The starting design is an antibody Fv modelled against a bacterial MOSC domain-containing protein, where it covers an arginine-rich loop and the neighbouring strands.

Target: MSTAILNKIYIYPEKDAPCKELEVCEALAESGLTGDRRRSRRRSVTLLSSEVWADTIAGLGIDLSPVTRRANLLVSGVDLQAAVGRRLQVGEVVLKVWGETEPCQKMDDKFQGLQQALAPEMRGGVCAEVEQQGRFRVGDEILLVEPA

Starting design: VH: EVKLHQSGAELVNPGASVKISCKAPGYTFISKYTEWVKQRPGHGLEWIGEIDAKYDILNYNEKFKDKATFTADTSSNTAYMQLSSLTSDDSAVYYCAKDSFHYWGQGTTVTVSS VL: DIELTQSPSSMYASLGERVTITCKASQDIDKLLNWFQQKPGKSPKTLIYHAKNLLDGVPSRFSGSGSGQDYSLIISSLEFEDMGIYYCLQDYNNKLTFGGGTKLELK

Folding the sequences together gives this model.
Amino acid sequence: MSTAILNKIYIYPEKDAPCKELEVCEALAESGLTGDRRRSRRRSVTLLSSEVWADTIAGLGIDLSPVTRRANLLVSGVDLQAAVGRRLQVGEVVLKVWGETEPCQKMDDKFQGLQQALAPEMRGGVCAEVEQQGRFRVGDEILLVEPA
Amino acid sequence: EVKLHQSGAELVNPGASVKISCKAPGYTFISKYTEWVKQRPGHGLEWIGEIDAKYDILNYNEKFKDKATFTADTSSNTAYMQLSSLTSDDSAVYYCAKDSFHYWGQGTTVTVSS
Amino acid sequence: DIELTQSPSSMYASLGERVTITCKASQDIDKLLNWFQQKPGKSPKTLIYHAKNLLDGVPSRFSGSGSGQDYSLIISSLEFEDMGIYYCLQDYNNKLTFGGGTKLELK
Repeated sequence: MSTAILNKIYIYPEKDAPCKELEVCEALAESGLTGDRRRSRRRSVTLLSSEVWADTIAGLGIDLSPVTRRANLLVSGVDLQAAVGRRLQVGEVVLKVWGETEPCQKMDDKFQGLQQALAPEMRGGVCAEVEQQGRFRVGDEILLVEPA
Repeated sequence: EVKLHQSGAELVNPGASVKISCKAPGYTFISKYTEWVKQRPGHGLEWIGEIDAKYDILNYNEKFKDKATFTADTSSNTAYMQLSSLTSDDSAVYYCAKDSFHYWGQGTTVTVSS
Repeated sequence: DIELTQSPSSMYASLGERVTITCKASQDIDKLLNWFQQKPGKSPKTLIYHAKNLLDGVPSRFSGSGSGQDYSLIISSLEFEDMGIYYCLQDYNNKLTFGGGTKLELK
């Protein structure tokens, strides 16, 4: 079991804007990731597993960047499906994972069959709420934590 | 099992104020919001607003912004809602909830006398 | 504000019957919809969050579905204890709204 690590931080300042990649980010309890577009509180931060993405894309026989999914946090070494209903700590930040970020028909606009390929086992990632605000950075360890 | 405890029923005069408390158990959730909900007899549920006492975030339903005031005491795990300038329309059961409505208080009945 | 329209406003159903209650949002709310049950004289009880996720301790005869603007609460086989009022709630834009409620009565 490899160490759970934050690999990439992406923000999207506006709907359909190109991603901006960050090395350091601040998460705020009300608004989510600083610089990211406004999202609903319970879906203010989205996470995608790098291993699961890679497996999915390999299964389709293509090479497609995980940025295509437009998630905020690319992570490795953590089972995101198992994290649903629980908390992840990244740097100073605690995220409560609410559920799957279900892939929509826009995934098939990127590659026909992508929506279906992402559907099983929450391969399309999960959404979360910022429960504890603070700063975090690429390379931070991700810890599964319980409420105080 | 987590249970929220609200203060007891209130019988008050028109124009007065009342303060309702909502206490979480001794072990504290990381949950940051206490939600407040109104229910008049024969009416549905109305969201009044929410407070995150840790980060001083107050979010009121516009309908209630001049009626309700939220405060909290983090050392005692207690949230408060004060209702001011009471009228008969404020007679209702008031609920608190936490962890995005996963836990509810038992309700506090406020009766504004005529 | 995002409006939630519940249907029906009231209904009668028999024990063992499959019951469907709907909630329609005035805009896409991305499955950020919760379902509550309120029995007479009691506080509300959350049944389902994020359209389909059952809370612990909620009987498996309850289920939820939907996406976009259209959501449903389903009771697969009605039991006597299921009588009460059912509400939906959206938490999409941090300005929360409840549906008008659906009163479920025994036929």

With each chain numbered sequentially, heavy-chain E35 and E50 form salt bridges with target R41, light-chain D91 with target R42, and light-chain D30 with target R43. Both chains gather around target W98, while heavy-chain Y55 lies against target A29, Q132 and Q133. All structures and binding changes here come from computational prediction, not from measurement.

## Round 1

Q: What comes of heavy-chain I57T and H102D with light-chain D91E?

A: The variant underperforms in silico. Heavy-chain I57 originally rests on target A29 and E30, heavy-chain H102 on target W98, and light-chain D91 pairs with target R42. With all three changed, no reliable pose emerges, and the cause cannot be isolated.

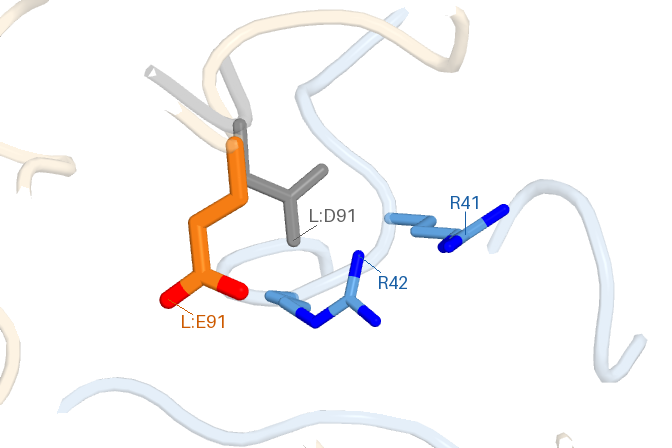
Light-chain D91E near target R41 and R42, with the old side chain gray, the new one orange and target residues blue. Here and below, any dashes link polar atoms that lie close in one sampled model; the discussion ignores those that don't recur across predictions.

## Round 2

Q: How do heavy-chain I30A and K54G fare with light-chain L32N?

A: They are computed to be unfavorable, and the antibody's placement becomes uncertain. The heavy-chain pair starts with little target contact, but light-chain L32 leans on target R43. Polar asparagine may cover the arginine's hydrocarbon stem less well.

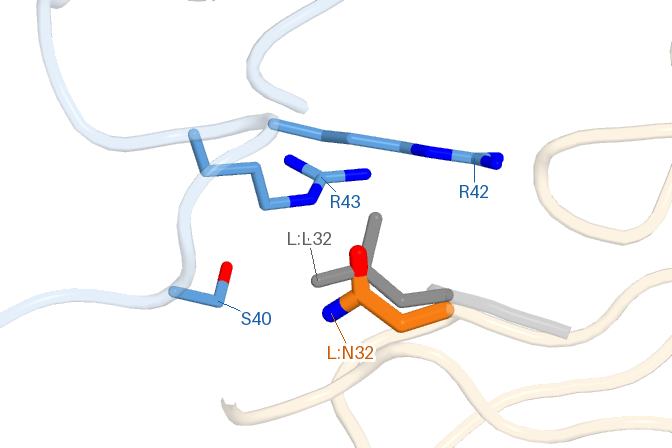
Light-chain L32N, overlaid on the earlier pose, with target S40, R42 and R43.

## Round 3

Q: What about light-chain D30L, L32G and D91T?

A: The modelled interface deteriorates. The substitutions remove the acids paired with target R43 and R42, plus the leucine against R43. Lost charge pairing is a plausible cause, though there is no dependable pose to inspect.

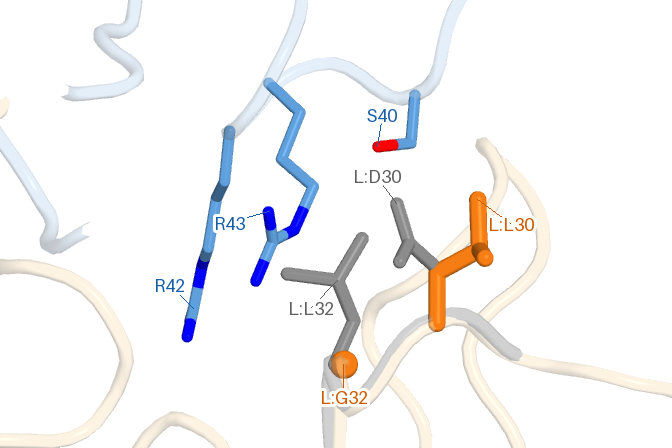
Light-chain D30L and L32G, overlaid on the earlier pose, with target S40, R42 and R43.

## Round 4

Q: What happens with heavy-chain S31N, Y55W and F101L?

A: This set is predicted to be harmful, leaving the binding mode unresolved. Heavy-chain S31 and F101 only graze the target beforehand, whereas Y55 hydrogen-bonds to the backbone of target Q133. Tryptophan, bulkier and lacking the hydroxyl, may not reproduce that fit.

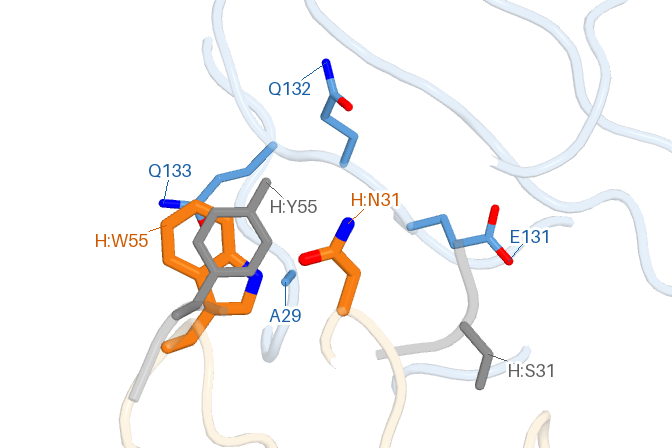
Heavy-chain Y55W and S31N with target A29, E131, Q132 and Q133.

## Round 5

Q: What does heavy-chain S100H do alone?

A: It underperforms in silico. This CDR-H3 serine hydrogen-bonds to target R42 and sits against target W98. The histidine variant cannot be placed with confidence, perhaps because a ring crowds the space between those large side chains.

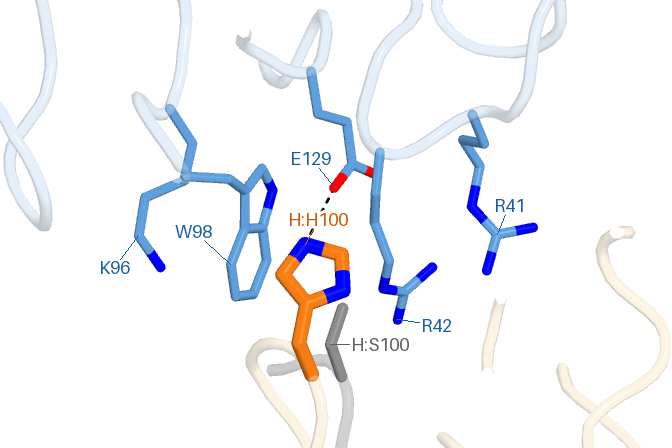
Heavy-chain S100H among target R41, R42, K96, W98 and E129.

## Round 6

Q: How do heavy-chain S31W and F101Y combine with light-chain D91R?

A: The combination is computed to be unfavorable and yields no trustworthy pose. Two marginal heavy-chain contacts gain bulk, while the acid paired with target R42 turns positive. Repulsion between arginines is a likely contributor.

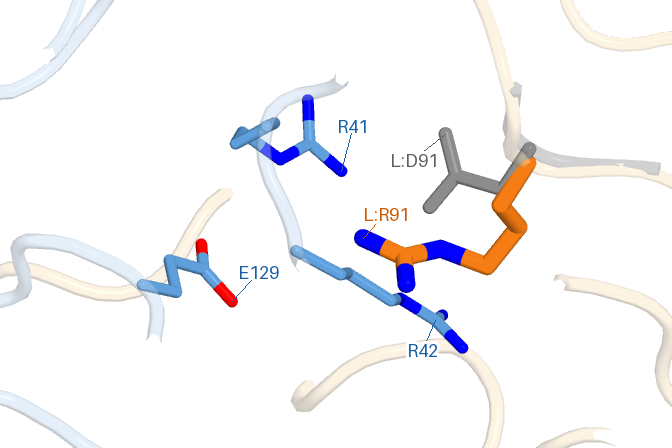
Light-chain D91R, overlaid on the earlier pose, with target R41, R42 and E129.

## Round 7

Q: What follows from heavy-chain H102Q with light-chain K31H and L55K?

A: The modelled interface improves greatly, and this becomes the running best. Light-chain position 31 trades a salt bridge with target E102 for a hydrogen bond, keeping its packing. Heavy-chain Q102 only brushes target W98, where histidine rested, and light-chain position 55 has no stable contact either way.

Elsewhere, heavy-chain N59 and light-chain N94 gain hydrogen bonds to target E30, and the light-chain D91 backbone gains one to target R42. The antibody may be seating better overall, but no single substitution can take credit.

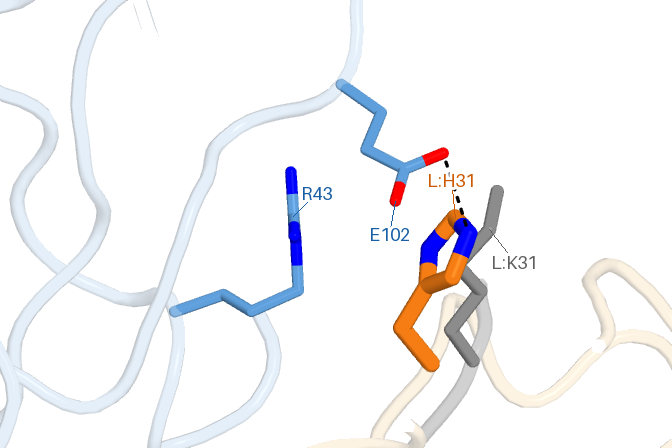
Light-chain K31H with target R43 and E102.

## Round 8

Q: Where do light-chain H31K, D91E and Y92Q lead?

A: They underperform the running best in silico. Lysine restores the salt bridge to target E102. Glutamate still pairs with target R42, but the backbone hydrogen bond there disappears, and glutamine hydrogen-bonds to target S40 without tyrosine's packing. Both recent bonds to target E30 also vanish, apparently outweighing new light-chain contacts with target S40 and R41.

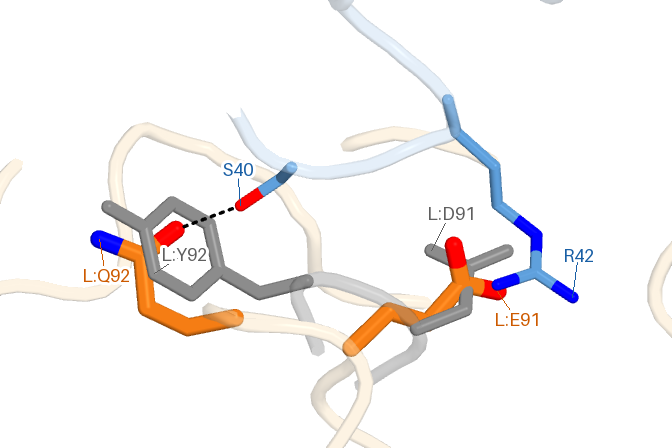
Light-chain D91E and Y92Q with target S40 and R42.

## Round 9

Q: What is the effect of heavy-chain S31K and S100N with light-chain H50S?

A: They are predicted to be harmless but no real help, so the running best stands. Heavy-chain N100 stays against target W98 and adds packing and a hydrogen bond with target R42, suggesting that a compact polar residue fits. Heavy-chain position 31 loses touch with target E131, and light-chain position 50 swaps packing on target W98 for a bond to its backbone. Gains and losses may cancel.

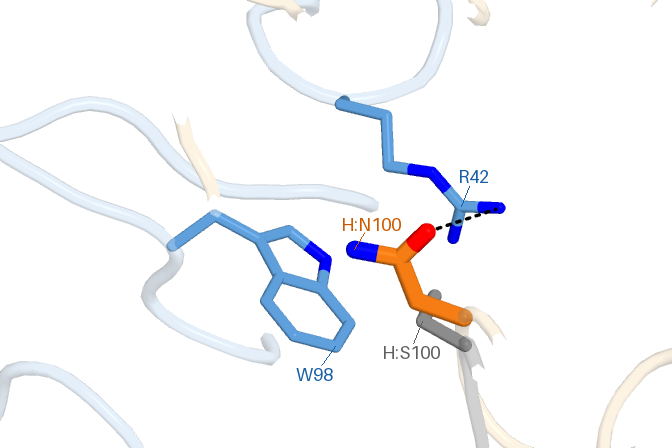
Heavy-chain S100N with target R42 and W98.

## Round 10

Q: How does heavy-chain K54G fare by itself?

A: The modelled interface deteriorates sharply. This CDR-H2 lysine merely skims target Q132, and glycine makes no lasting contact, which hardly explains the drop. Contacts with target E30, R42 and R43 are lost elsewhere, hinting at an indirect effect on seating.

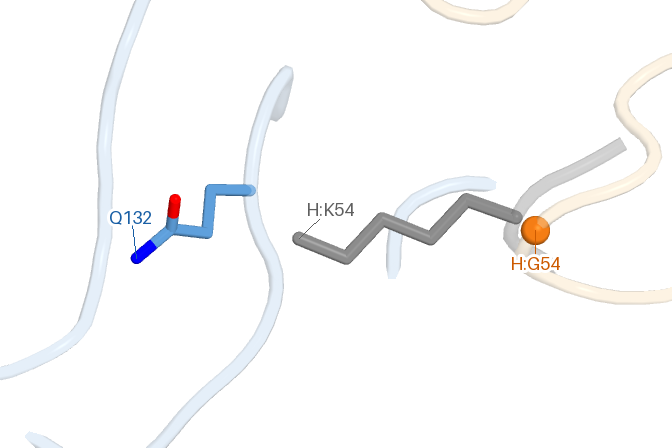
Heavy-chain K54G with target Q132.

## Round 11

Q: What do heavy-chain K32H, Y55M and S100R bring?

A: They are computed to be strongly unfavorable, with no convincing pose. Heavy-chain K32 touches target E131 but lies near the like-charged target R87, so histidine could ease repulsion. However, methionine gives up the ring and hydroxyl facing target Q133, and arginine brings bulk and positive charge near target W98 and R42. Either could outweigh any relief.

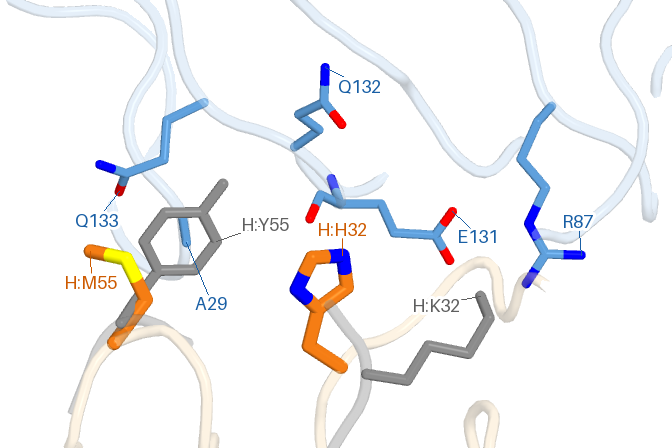
Heavy-chain Y55M and K32H, overlaid on the earlier pose, with target A29, R87, E131, Q132 and Q133.

## Round 12

Q: What happens with heavy-chain K54T?

A: It underperforms badly in silico. The faint contact with target Q132 goes, as do hydrogen bonds elsewhere to target E30 and R42, although heavy-chain Q102 settles against target W98. Since threonine and glycine both fare poorly, lysine's charge or length probably matters, rather than just glycine's flexibility.

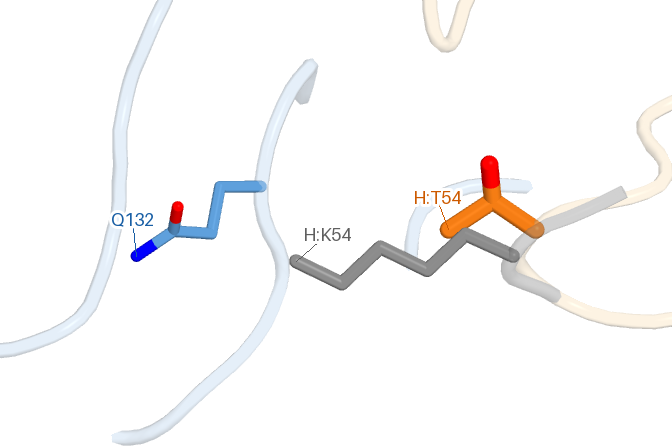
Heavy-chain K54T with target Q132.

## Round 13

Q: How does heavy-chain T28L do with light-chain N53D and D91N?

A: The trio is predicted to be very harmful, and the antibody adopts a different pose. Light-chain position 91, now neutral, leaves target R42 for the backbone of target C19. Light-chain position 53 exchanges a backbone bond at target W98 for a salt bridge with target K110, and heavy-chain position 28 loses target A148. The redistributed charge may drive the move.

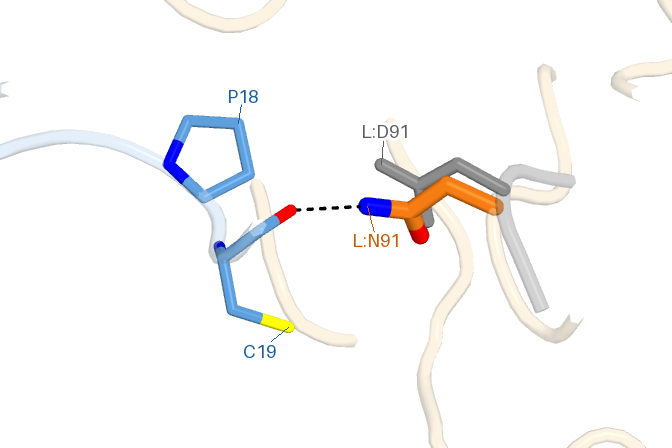
Light-chain D91N with target P18 and C19, the old binder overlaid on the new pose.

## Round 14

Q: What about heavy-chain I30L and D56N with light-chain L96D?

A: This variant outperforms in silico and becomes the running best. Neither heavy-chain position holds a target contact before or after, and light-chain position 96 loses its glancing touch on target R42, so direct contacts do not explain the gain.

Elsewhere, light-chain H50 meets target R42 and light-chain N94 hydrogen-bonds to target R41, while light-chain D91 loses its backbone bond and heavy-chain E50 nears the like-charged target E30. Extra negative charge near the arginine loop may help.

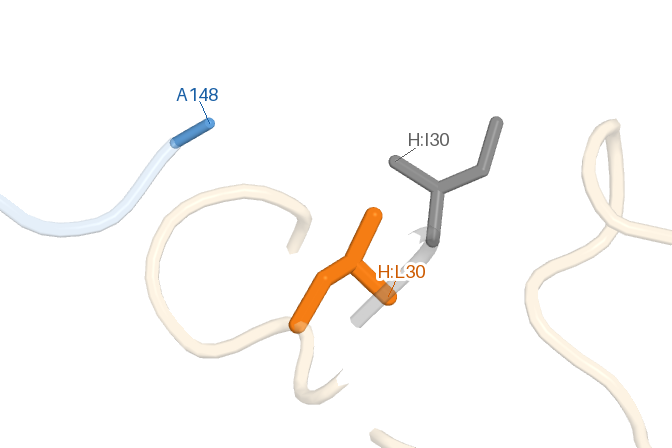
Heavy-chain I30L with target A148, the old binder overlaid on the new pose.

## Round 15

Q: What comes of heavy-chain Y33F, Y55S and I57L?

A: The modelled interface deteriorates markedly. Phenylalanine still lies against target R41 but lacks the hydroxyl for bonding to target E30. Serine loses the backbone bond at target Q133 and scarcely reaches it or A29, while leucine only grazes target E30, where isoleucine packed. New contacts from heavy-chain F29 to target R87 and P147 apparently cannot offset this loosened patch.

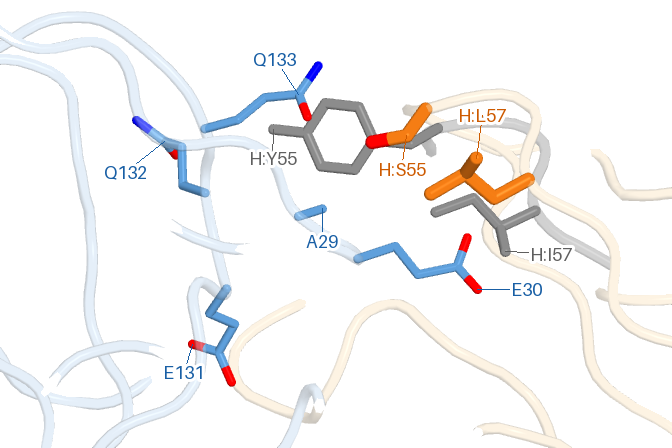
Heavy-chain Y55S and I57L with target A29, E30, E131, Q132 and Q133.

## Round 16

Q: What does heavy-chain D52N do?

A: It is predicted to be helpful and is carried forward. Neither side chain makes a stable target contact, but heavy-chain Y33 now packs against target E30, and light-chain D91 regains its backbone bond to target R42. Asparagine keeps aspartate's shape without its charge, which may let CDR-H2 sit more comfortably near the acidic target E30.

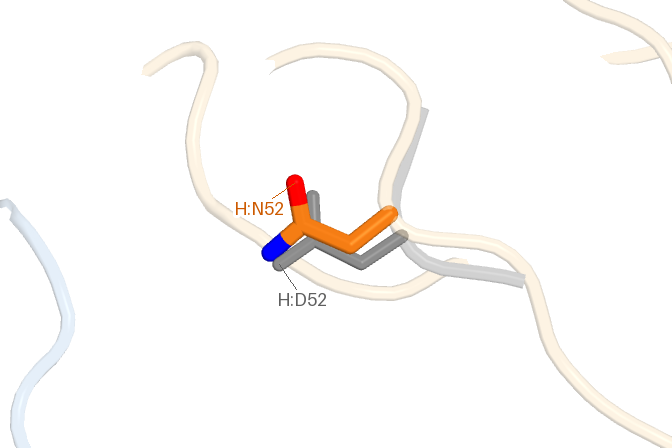
Heavy-chain D52N, with no target residue close enough to draw.

## What the target wants

The round 16 design is the overall best, far outperforming the start in silico with a confidently predicted interface. It carries heavy-chain I30L, D52N, D56N and H102Q, and light-chain K31H, L55K and L96D.

Final design: VH: EVKLHQSGAELVNPGASVKISCKAPGYTFLSKYTEWVKQRPGHGLEWIGEINAKYNILNYNEKFKDKATFTADTSSNTAYMQLSSLTSDDSAVYYCAKDSFQYWGQGTTVTVSS VL: DIELTQSPSSMYASLGERVTITCKASQDIDHLLNWFQQKPGKSPKTLIYHAKNLKDGVPSRFSGSGSGQDYSLIISSLEFEDMGIYYCLQDYNNKDTFGGGTKLELK

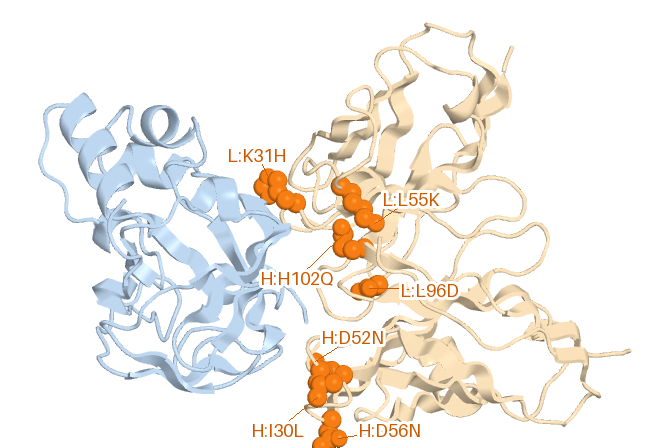
The final complex, with the target pale blue, the binder pale orange and side chains that differ from the start as orange spheres.

The predictions favor acids facing the target's arginine loop: heavy-chain E35 and E50 at R41, heavy-chain E35 and light-chain D91 at R42, and light-chain D30 at R43. Every variant replacing light-chain D91 underperforms, even with glutamate, although none changes it alone.

Around those charges, they favor aromatic and hydrophobic packing. Light-chain Y49 and H50 cover target W98, light-chain Y92 meets target S40, and light-chain L32 supports target R43. Heavy-chain Y33, Y55 and I57 hold the target's A29, E30 and Q133 patch, with both tyrosines also supplying hydrogen bonds. Heavy-chain position 100 appears to suit a small polar residue, and heavy-chain position 54 does best as lysine despite its slight contact.

The predictions discourage bulk at heavy-chain position 100, stripping acids from the arginine loop's partners, and replacing the contact tyrosines. The computed gains come with substitutions mostly outside the main contacts, and the only one isolated, heavy-chain D52N, neutralizes an acid that has no partner on the target.